Biochemist: The target is a bacterial maltose/galactoside acetyltransferase: MDDQDARARAGLLFDAAWPPYRTLKARAHDLCRRYNALDELDPARAEILPQLFAGLGPEAYVRGPLYVNCGFHTTIGARFFANFNLTLLDDVPVTIGDDVQLGPGVTIAAGTHPLLASERRHLTYPDGHTGGAEYGDPVVIEDRVWLGANVTVMPGVTIGHDAVVGAGSLVTHDVPAGWLVFGTPARPIREITEADSVHSPTSAVYGRLNSQRRPAGADGH

The starting binder is a nanobody: QVQLVESGGGLVQAGDSLRLSCAASGLTFSKYRMGWFRQAPGREREFVASISRNGLIYYGTDSVKGRFAISRDNAKNTMYLQMNSLKPEDTAVYYCAAFLRRYGEPPEEYWGQGTQVTVSS

This is the structural model for those sequences.
């Protein structure tokens, strides 16, 4: 029969209850449960994250609790930070860049279901399993994005590099790079510029960092 | 009035290369994930490769990975499939597709008419 994972990656309707997924998702859920049961400073926590995700760059920090549906569709760059209660529904691919930070309670949902109720009905397949159709569109969160507390990212959204999404926002459309956006649904508010700098010319910390380094922000700029 | 028009198909011998093009009109090309699919006689349509708006590439099977390369040129509203080291089992009609999935809106999915690729042994 058709490889339902290839269909999911293609953007086609797929069987989310496809029997091989049962085992793969159960593994992801078990890894999350183990992660969430470990003390924050326990070195064993760091060993779980690379097993969970399809790709994970160095120096990730996930405070937890962490809830990931698949894991095998998610790749994450270097120096990822996630605060409390990340929910990641990666039934289709999710790509997260370098230096991304997530506030508490962020939800990223790449999968969705048909709007017509009749199309959400479960079918019985020849091998006896039952399941309904799912689809989705990949979510992309580019480098140095900050998602505020309780942001929800919907399927098919690209959040451009250096963007900031305000707390409580529902992101249903692409976010332009370098912009501040917020709302339900989120709307572009304005570009982030040097006028947003919080540096003080008289701050000893700011003065030392400026004189020895390139402008503030993620390393490299 | 969305139109996706494939070109570049033809008859070649095993080991040859072909480059398929998909010219898109009637849509804002840069908003869409683009994909190549193929269908051999008597078989279901098979996912070959797709490329996101951001240039991220997904392949349908390992059998085409490393031999086929998908790309897009948003300035020309065109997607490409470079097919190298062609085998008789690559013989199919190749279809271009465009997808846009937005929360709360009907999903968009458009298909071209297909272009025949025939690889003789």
């Amino acid at each position: 029969m058709d490889d339902q994972d290839a269909r999911a990656r293609a953007g086609l309707l797929f069987d989310a209850a496809w029997p091989p997924y049962r085992t793969l998702k159960a593994r992801a859920h078990d890894l999350c449960r183990r992660y969430n049961a470990l003390d924050e400073l326990d070195p064993a926590r760091a060993e779980i994250l690379p097993q969970l995700f399809a790709g994970l760059g160095p120096e990730a920090y996930v405070r937890g609790p962490l809830y990931v549906n698949c894991g095998f569709h998610t790749t994450i760059g270097a120096r990822f930070f996630a605060n409390f209660n990340l929910t990641l529904l990666d039934d289709v691919p999710v790509t997260i860049g370098d230096d991304v930070q997530l506030g508490p309670g962020v939800t990223i949902a790449a999968g969705t279901h048909p709007l017509l109720a009749s199309e959400r009905r479960h079918l019985t397949y020849p091998d006896g399993h039952t399941g309904g159709a799912e689809y989705g569109d990949p979510v992309v969160i580019e480098d140095r994005v900050w998602l505020g507390a309780n942001v929800t990212v919907m399927p098919g959204v690209t959040i451009g590099h250096d963007a900031v999404v305000g707390a409580g926002s529902l992101v249903t459309h692409d976010v332009p790079a370098g912009w501040l956006v917020f709302g339900t649904p989120a709307r572009p508010i304005r570009e982030i510029t040097e006028a947003d700098s919080v540096h003080s010319p008289t701050s000893a910390v700011y003065g030392r960092l400026n004189s020895q380094r390139r402008p503030a922000g993620a390393d490299g700029h | 009035q969305v139109q996706l028009v494939e070109s570049g198909g033809g008859l070649v011998q095993a080991g040859d290369s072909l480059r398929l093009s998909c010219a898109a009109s009637g849509l804002t090309f840069s908003k869409y994930r683009m994909g190549w699919f193929r269908q051999a006689p008597g078989r279901e349509r098979e996912f070959v490769a797709s490329i996101s708006r951001n240039g991220l590439i997904y392949y349908g099977t390992d059998s085409v990975k490393g031999r086929f390369a998908i790309s897009r040129d948003n300035a020309k509203n065109t997607m490409y499939l470079q097919m190298n080291s062609l085998k008789p089992e690559d013989t199919a009609v190749y279809y271009c597709a465009a997808f846009l999935r937005r929360y709360g809106e009907p999903p968009e999915e458009y298909w071209g008419q297909g272009t025949q690729v025939t690889v003789s042994s």

How does it sit on the target?

Structural biologist: Every structure and binding effect here is a computational prediction, not a measurement. With each chain numbered sequentially, the binder's framework residues F37 and F47 lie against the target's stretch from A6 to L12. CDR1 reaches the target's D137, CDR2 spreads across P93, P138, T158 and D174, and CDR3 covers L12, Y135 and M154.

Biochemist: In CDR2, Y58 rests on the target's P93 and P138. Does Y58→W enhance binding?

Structural biologist: Yes, it enhances predicted binding and is carried forward. Tryptophan keeps both prolines and also reaches the target's R9, although the binder's R33 loses its hydrogen bond to the target's A10 backbone. The larger ring probably covers the proline patch more fully.

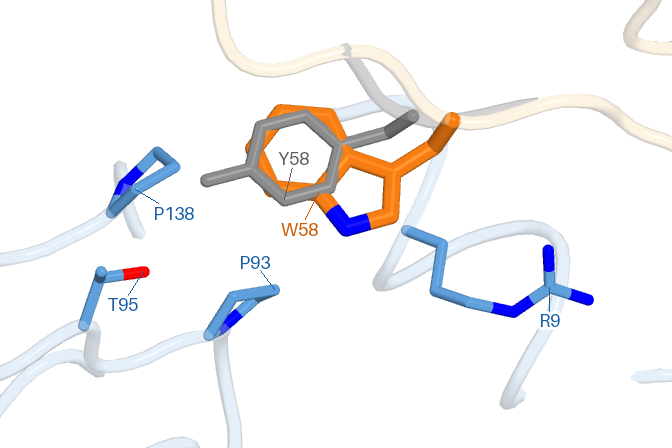
Y58→W beside R9, P93, T95 and P138, with the old side chain gray, the new one orange and target residues blue. Here and below, any dashes link polar atoms that lie close in one sampled model; the description keeps to bonds found in a majority of the models.

Biochemist: F99, in CDR3, lies against the target's L12. Could F99→R cost the binder some grip?

Structural biologist: Yes, the modelled grip loosens sharply. Arginine hydrogen-bonds to the target's G11 backbone but leaves L12, and the binder's R101 and P107 lose their packing against the target's G136 and Y135, respectively. A polar bond seems a poor trade for nonpolar contact here.

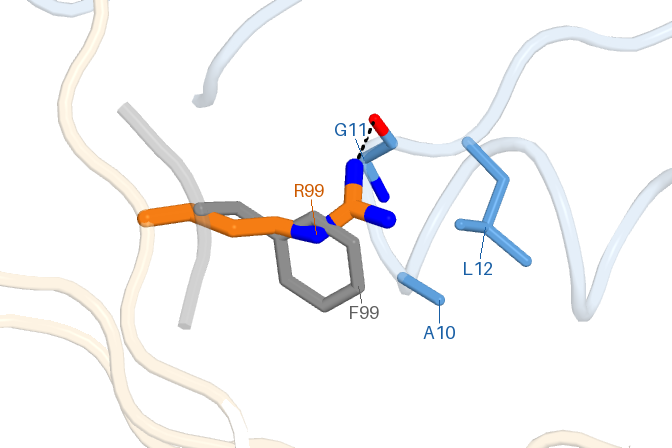
F99→R beside the target's A10, G11 and L12.

Biochemist: CDR1's R33 forms a salt bridge with the target's D137, touches P138 and now hydrogen-bonds to the R9 backbone. What happens with R33→G?

Structural biologist: Predicted binding gets weaker. Glycine makes no lasting contact, and the binder's F47 comes off the target's R9. Removing the side chain probably costs both a charge pair and support for neighbouring packing.

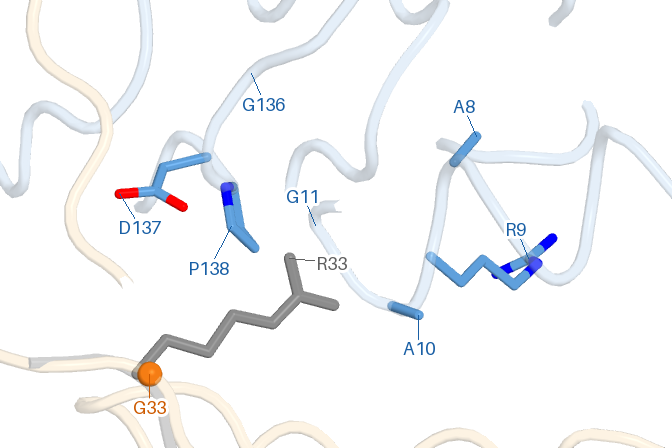
R33→G with the target's R9, A10, D137 and P138.

Biochemist: R53, in CDR2, pairs with the target's D174 and hydrogen-bonds to T158 and the G156 backbone. Does R53→D hurt binding?

Structural biologist: Yes, it is predicted to hurt badly. The variant cannot be placed reliably on the target, so its contacts are unknown. Aspartate is short, cannot donate those hydrogen bonds and would face D174 with a like charge, any of which could contribute.

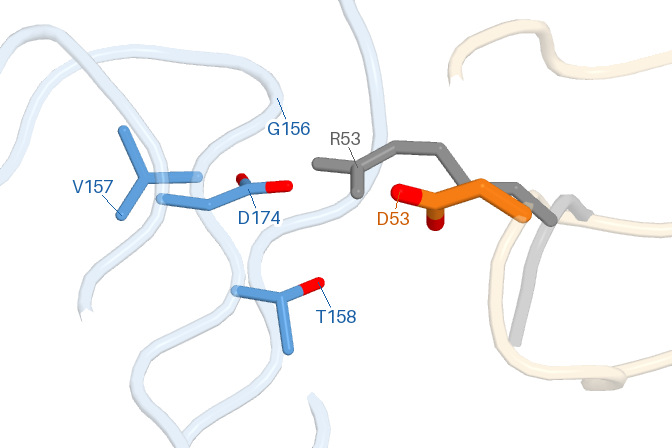
R53→D with the target's G156, V157, T158 and D174.

Biochemist: Its neighbour N54 touches the target's V140 and hydrogen-bonds to T158. Can N54→D out-bind the best design so far?

Structural biologist: No, it falls short in the prediction. Aspartate preserves both interactions, but brings a negative charge close to the target's E142. Repulsion is the likely cost, since the side chain's shape hardly changes.

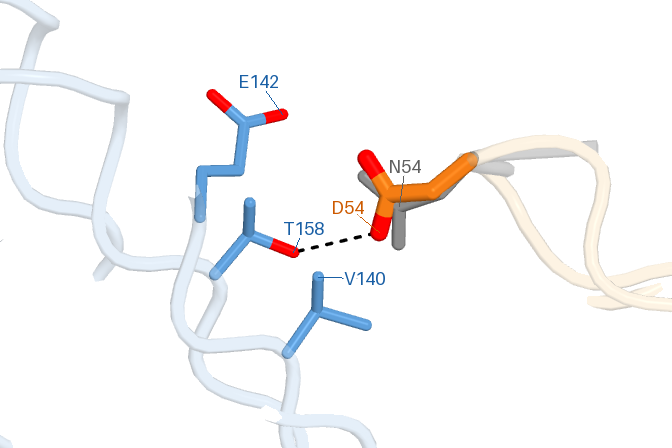
N54→D beside the target's V140, E142 and T158.

Biochemist: Y103, in CDR3, leans on the target's M154. Is it correct to say that Y103→M outperforms the best design so far?

Structural biologist: No, it is predicted to underperform. Methionine still meets M154, so the contacts alone don't explain the drop. A flexible chain may cover this surface less well than a flat ring.

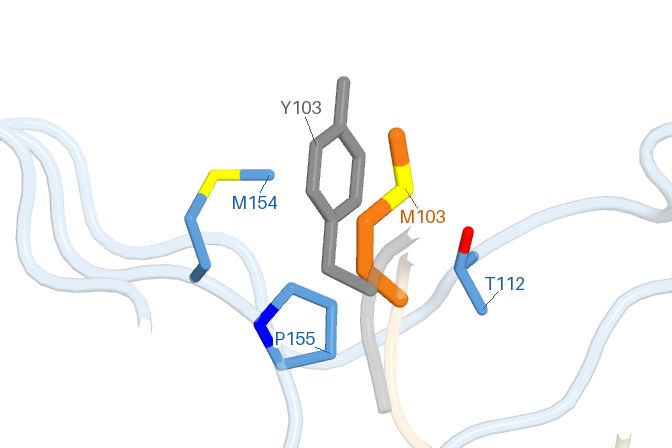
Y103→M near the target's T112, M154 and P155.

Biochemist: With that tyrosine back against the target's M154, does Y103→L enhance binding?

Structural biologist: No, it greatly reduces computed binding. Leucine also touches M154, and the binder's N54 even gains packing against the target's T158. The size of the loss is unexplained, but being hydrophobic is apparently not enough here.

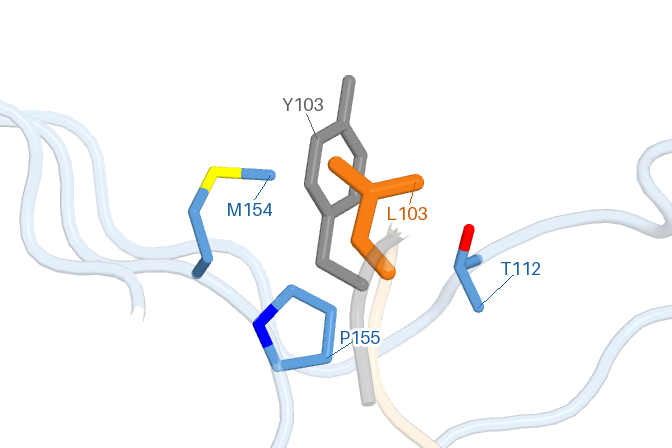
Y103→L near the target's T112, M154 and P155.

Biochemist: The binder's N54 still sits against the target's V140 and bonds to T158. Could N54→R loosen the grip?

Structural biologist: No, the predicted grip tightens, and R54 joins W58 in the best design so far. Arginine gives up the hydrogen bond but lies along the target's T158 and E142, forming a salt bridge with the latter. The binder's L56 takes over the target's V140, R33 shifts its backbone bond from R9 to A10, and R101 stops packing against G136. With aspartate worse than asparagine and arginine better, complementing E142's charge is the likely explanation.

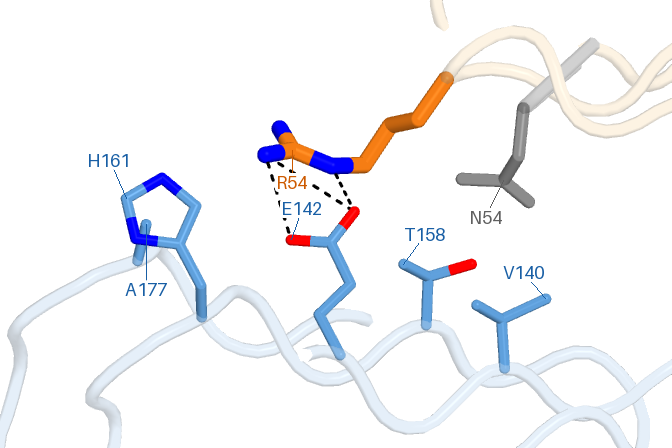
N54→R among the target's V140, E142, T158 and H161.

Biochemist: In this new background, the binder's R33 holds the target's D137, P138 and A10 backbone. What happens if we go with R33→G here?

Structural biologist: Modelled binding gets much weaker, and no dependable binding arrangement emerges. The added salt bridge in CDR2 apparently cannot stand in for what R33 provides.

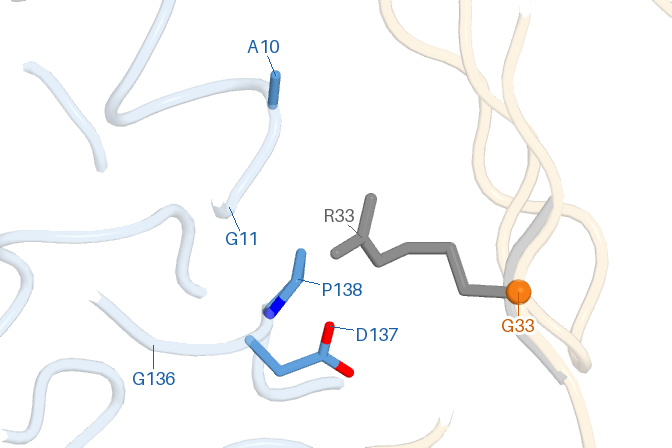
R33→G, laid onto the earlier design's pose, with the target's A10, D137 and P138.

Biochemist: R102, in CDR3, touches the target's H173. Does R102→L hurt binding?

Structural biologist: No, predicted binding is essentially unchanged, so arginine stays. Leucine keeps H173 and adds the target's G156, suggesting that this contact doesn't depend on a positive charge.

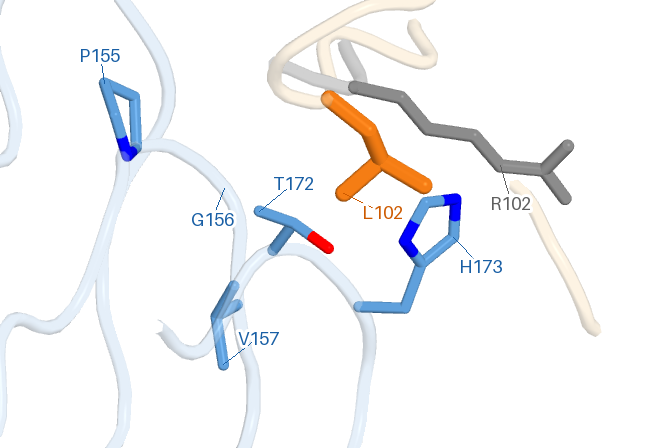
R102→L beside the target's G156, T172 and H173.

Biochemist: E105, in the same loop, has no consistent contact with the target. Can E105→D out-bind the best design so far?

Structural biologist: No, the prediction is a tie, and glutamate remains. Aspartate only grazes the target's H173. Shortening a side chain at the rim while keeping its charge probably changes too little to matter.

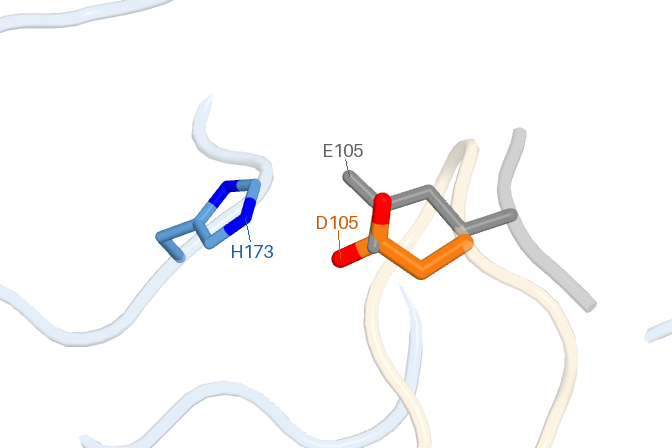
E105→D near the target's H173.

Biochemist: The binder's F99 still rests on the target's L12. Is it fair to say that F99→Y outperforms the best design so far?

Structural biologist: No, it is computed to underperform by a wide margin. Tyrosine loses L12 and hydrogen-bonds to the target's A10 backbone, while the binder's R33 gains a bond to the R9 backbone. Like arginine, it exchanges nonpolar packing for a polar contact, so this spot seems intolerant of even an added hydroxyl.

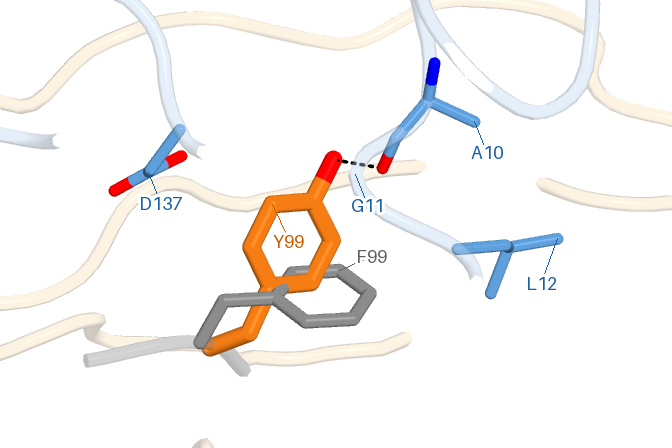
F99→Y beside the target's A10, G11, L12 and D137.

Biochemist: The binder's Y103 now lies across the target's M154 and T172. Does Y103→P enhance binding?

Structural biologist: No, it reduces predicted binding. Proline keeps both partners, so the contacts give no clear cause, though it may constrain the loop. Together with methionine and leucine, it suggests that tyrosine's ring or hydroxyl supplies something all three lack.

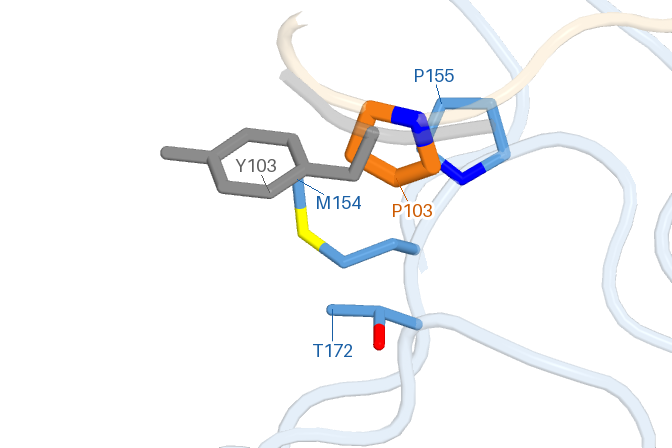
Y103→P beside the target's M154, P155 and T172.

Biochemist: Back in CDR1, R33 engages the target's D137, P138 and A10 backbone. Could R33→Y cost some grip?

Structural biologist: Yes, the expected grip loosens greatly, and the binder's placement becomes uncertain. Since both tiny glycine and bulky tyrosine do poorly, the position probably needs arginine's charge and hydrogen bonding more than sheer volume.

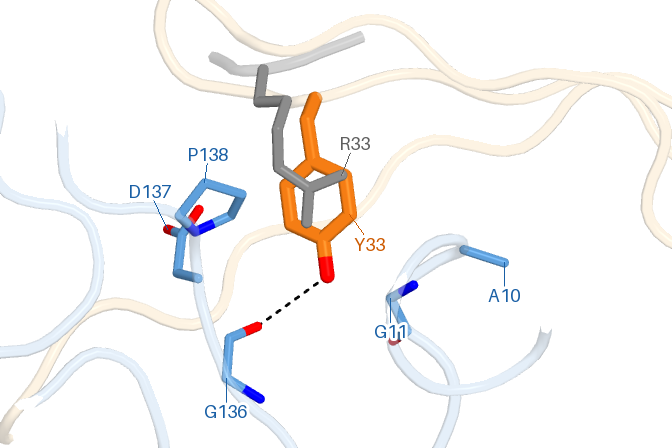
R33→Y with the target's A10, G11, D137 and P138.

Biochemist: R101, in CDR3, hydrogen-bonds to the target's G11 and G136 backbones and lies against Y135 and D137. What happens with R101→F?

Structural biologist: Predicted binding improves, and the substitution is kept. Phenylalanine gives up the hydrogen bonds, retains Y135 and D137, and reaches the target's T112 and P155. The ring probably fits a largely nonpolar patch, without the cost of stripping water from a charged group.

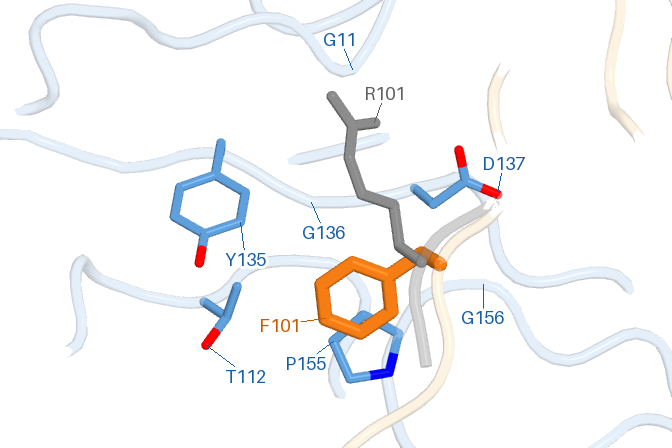
R101→F among the target's G11, T112, Y135, D137 and P155.

Biochemist: Further along CDR3, E108 has no stable partner on the target. Does E108→K hurt binding?

Structural biologist: No, computed binding is essentially unchanged, and glutamate stays. Lysine finds no partner either, and the binder's R102 slips off the target's H173 at no evident cost. The reversed charge is probably too far from the target to matter.

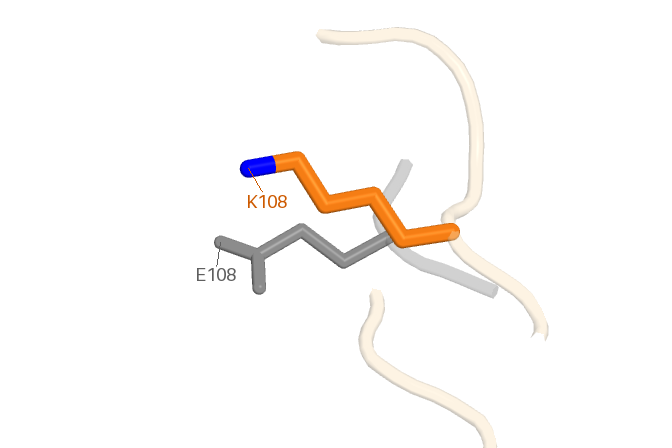
E108→K, with no target residue close enough to be drawn.

Biochemist: Which design is best overall?

Structural biologist: The one carrying Y58→W, N54→R and R101→F: QVQLVESGGGLVQAGDSLRLSCAASGLTFSKYRMGWFRQAPGREREFVASISRRGLIWYGTDSVKGRFAISRDNAKNTMYLQMNSLKPEDTAVYYCAAFLFRYGEPPEEYWGQGTQVTVSS

It is predicted to bind far better than the starting design, and its interface is modelled with confidence.

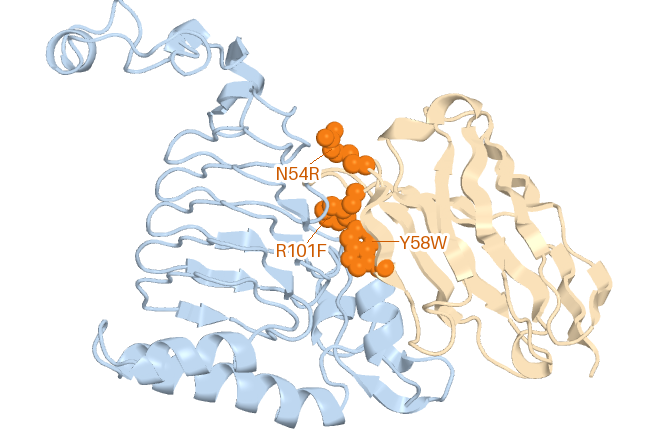
The final complex, with the target pale blue, the binder pale orange and the side chains of W58, R54 and F101 as orange spheres.

Biochemist: So what does this target want from a binder?

Structural biologist: The predictions favor arginines at binder positions 33, 53 and 54, facing the target's D137, D174 and E142, respectively. They also favor rings on the nonpolar patches: tryptophan at 58 over the target's P93 and P138, phenylalanine at 99 on L12, phenylalanine at 101 against Y135 and P155, and tyrosine at 103 on M154. Binder positions 102, 105 and 108 appear indifferent to the substitutions tried.

They argue against acidic residues at 53 or 54, removing the arginine at 33, polar groups at 99 and nonaromatic replacements at 103. A new hydrogen bond is no guarantee of progress: at both 99 and 101, the modelled interface prefers a well-packed ring to a side chain that bonds to the target's backbone.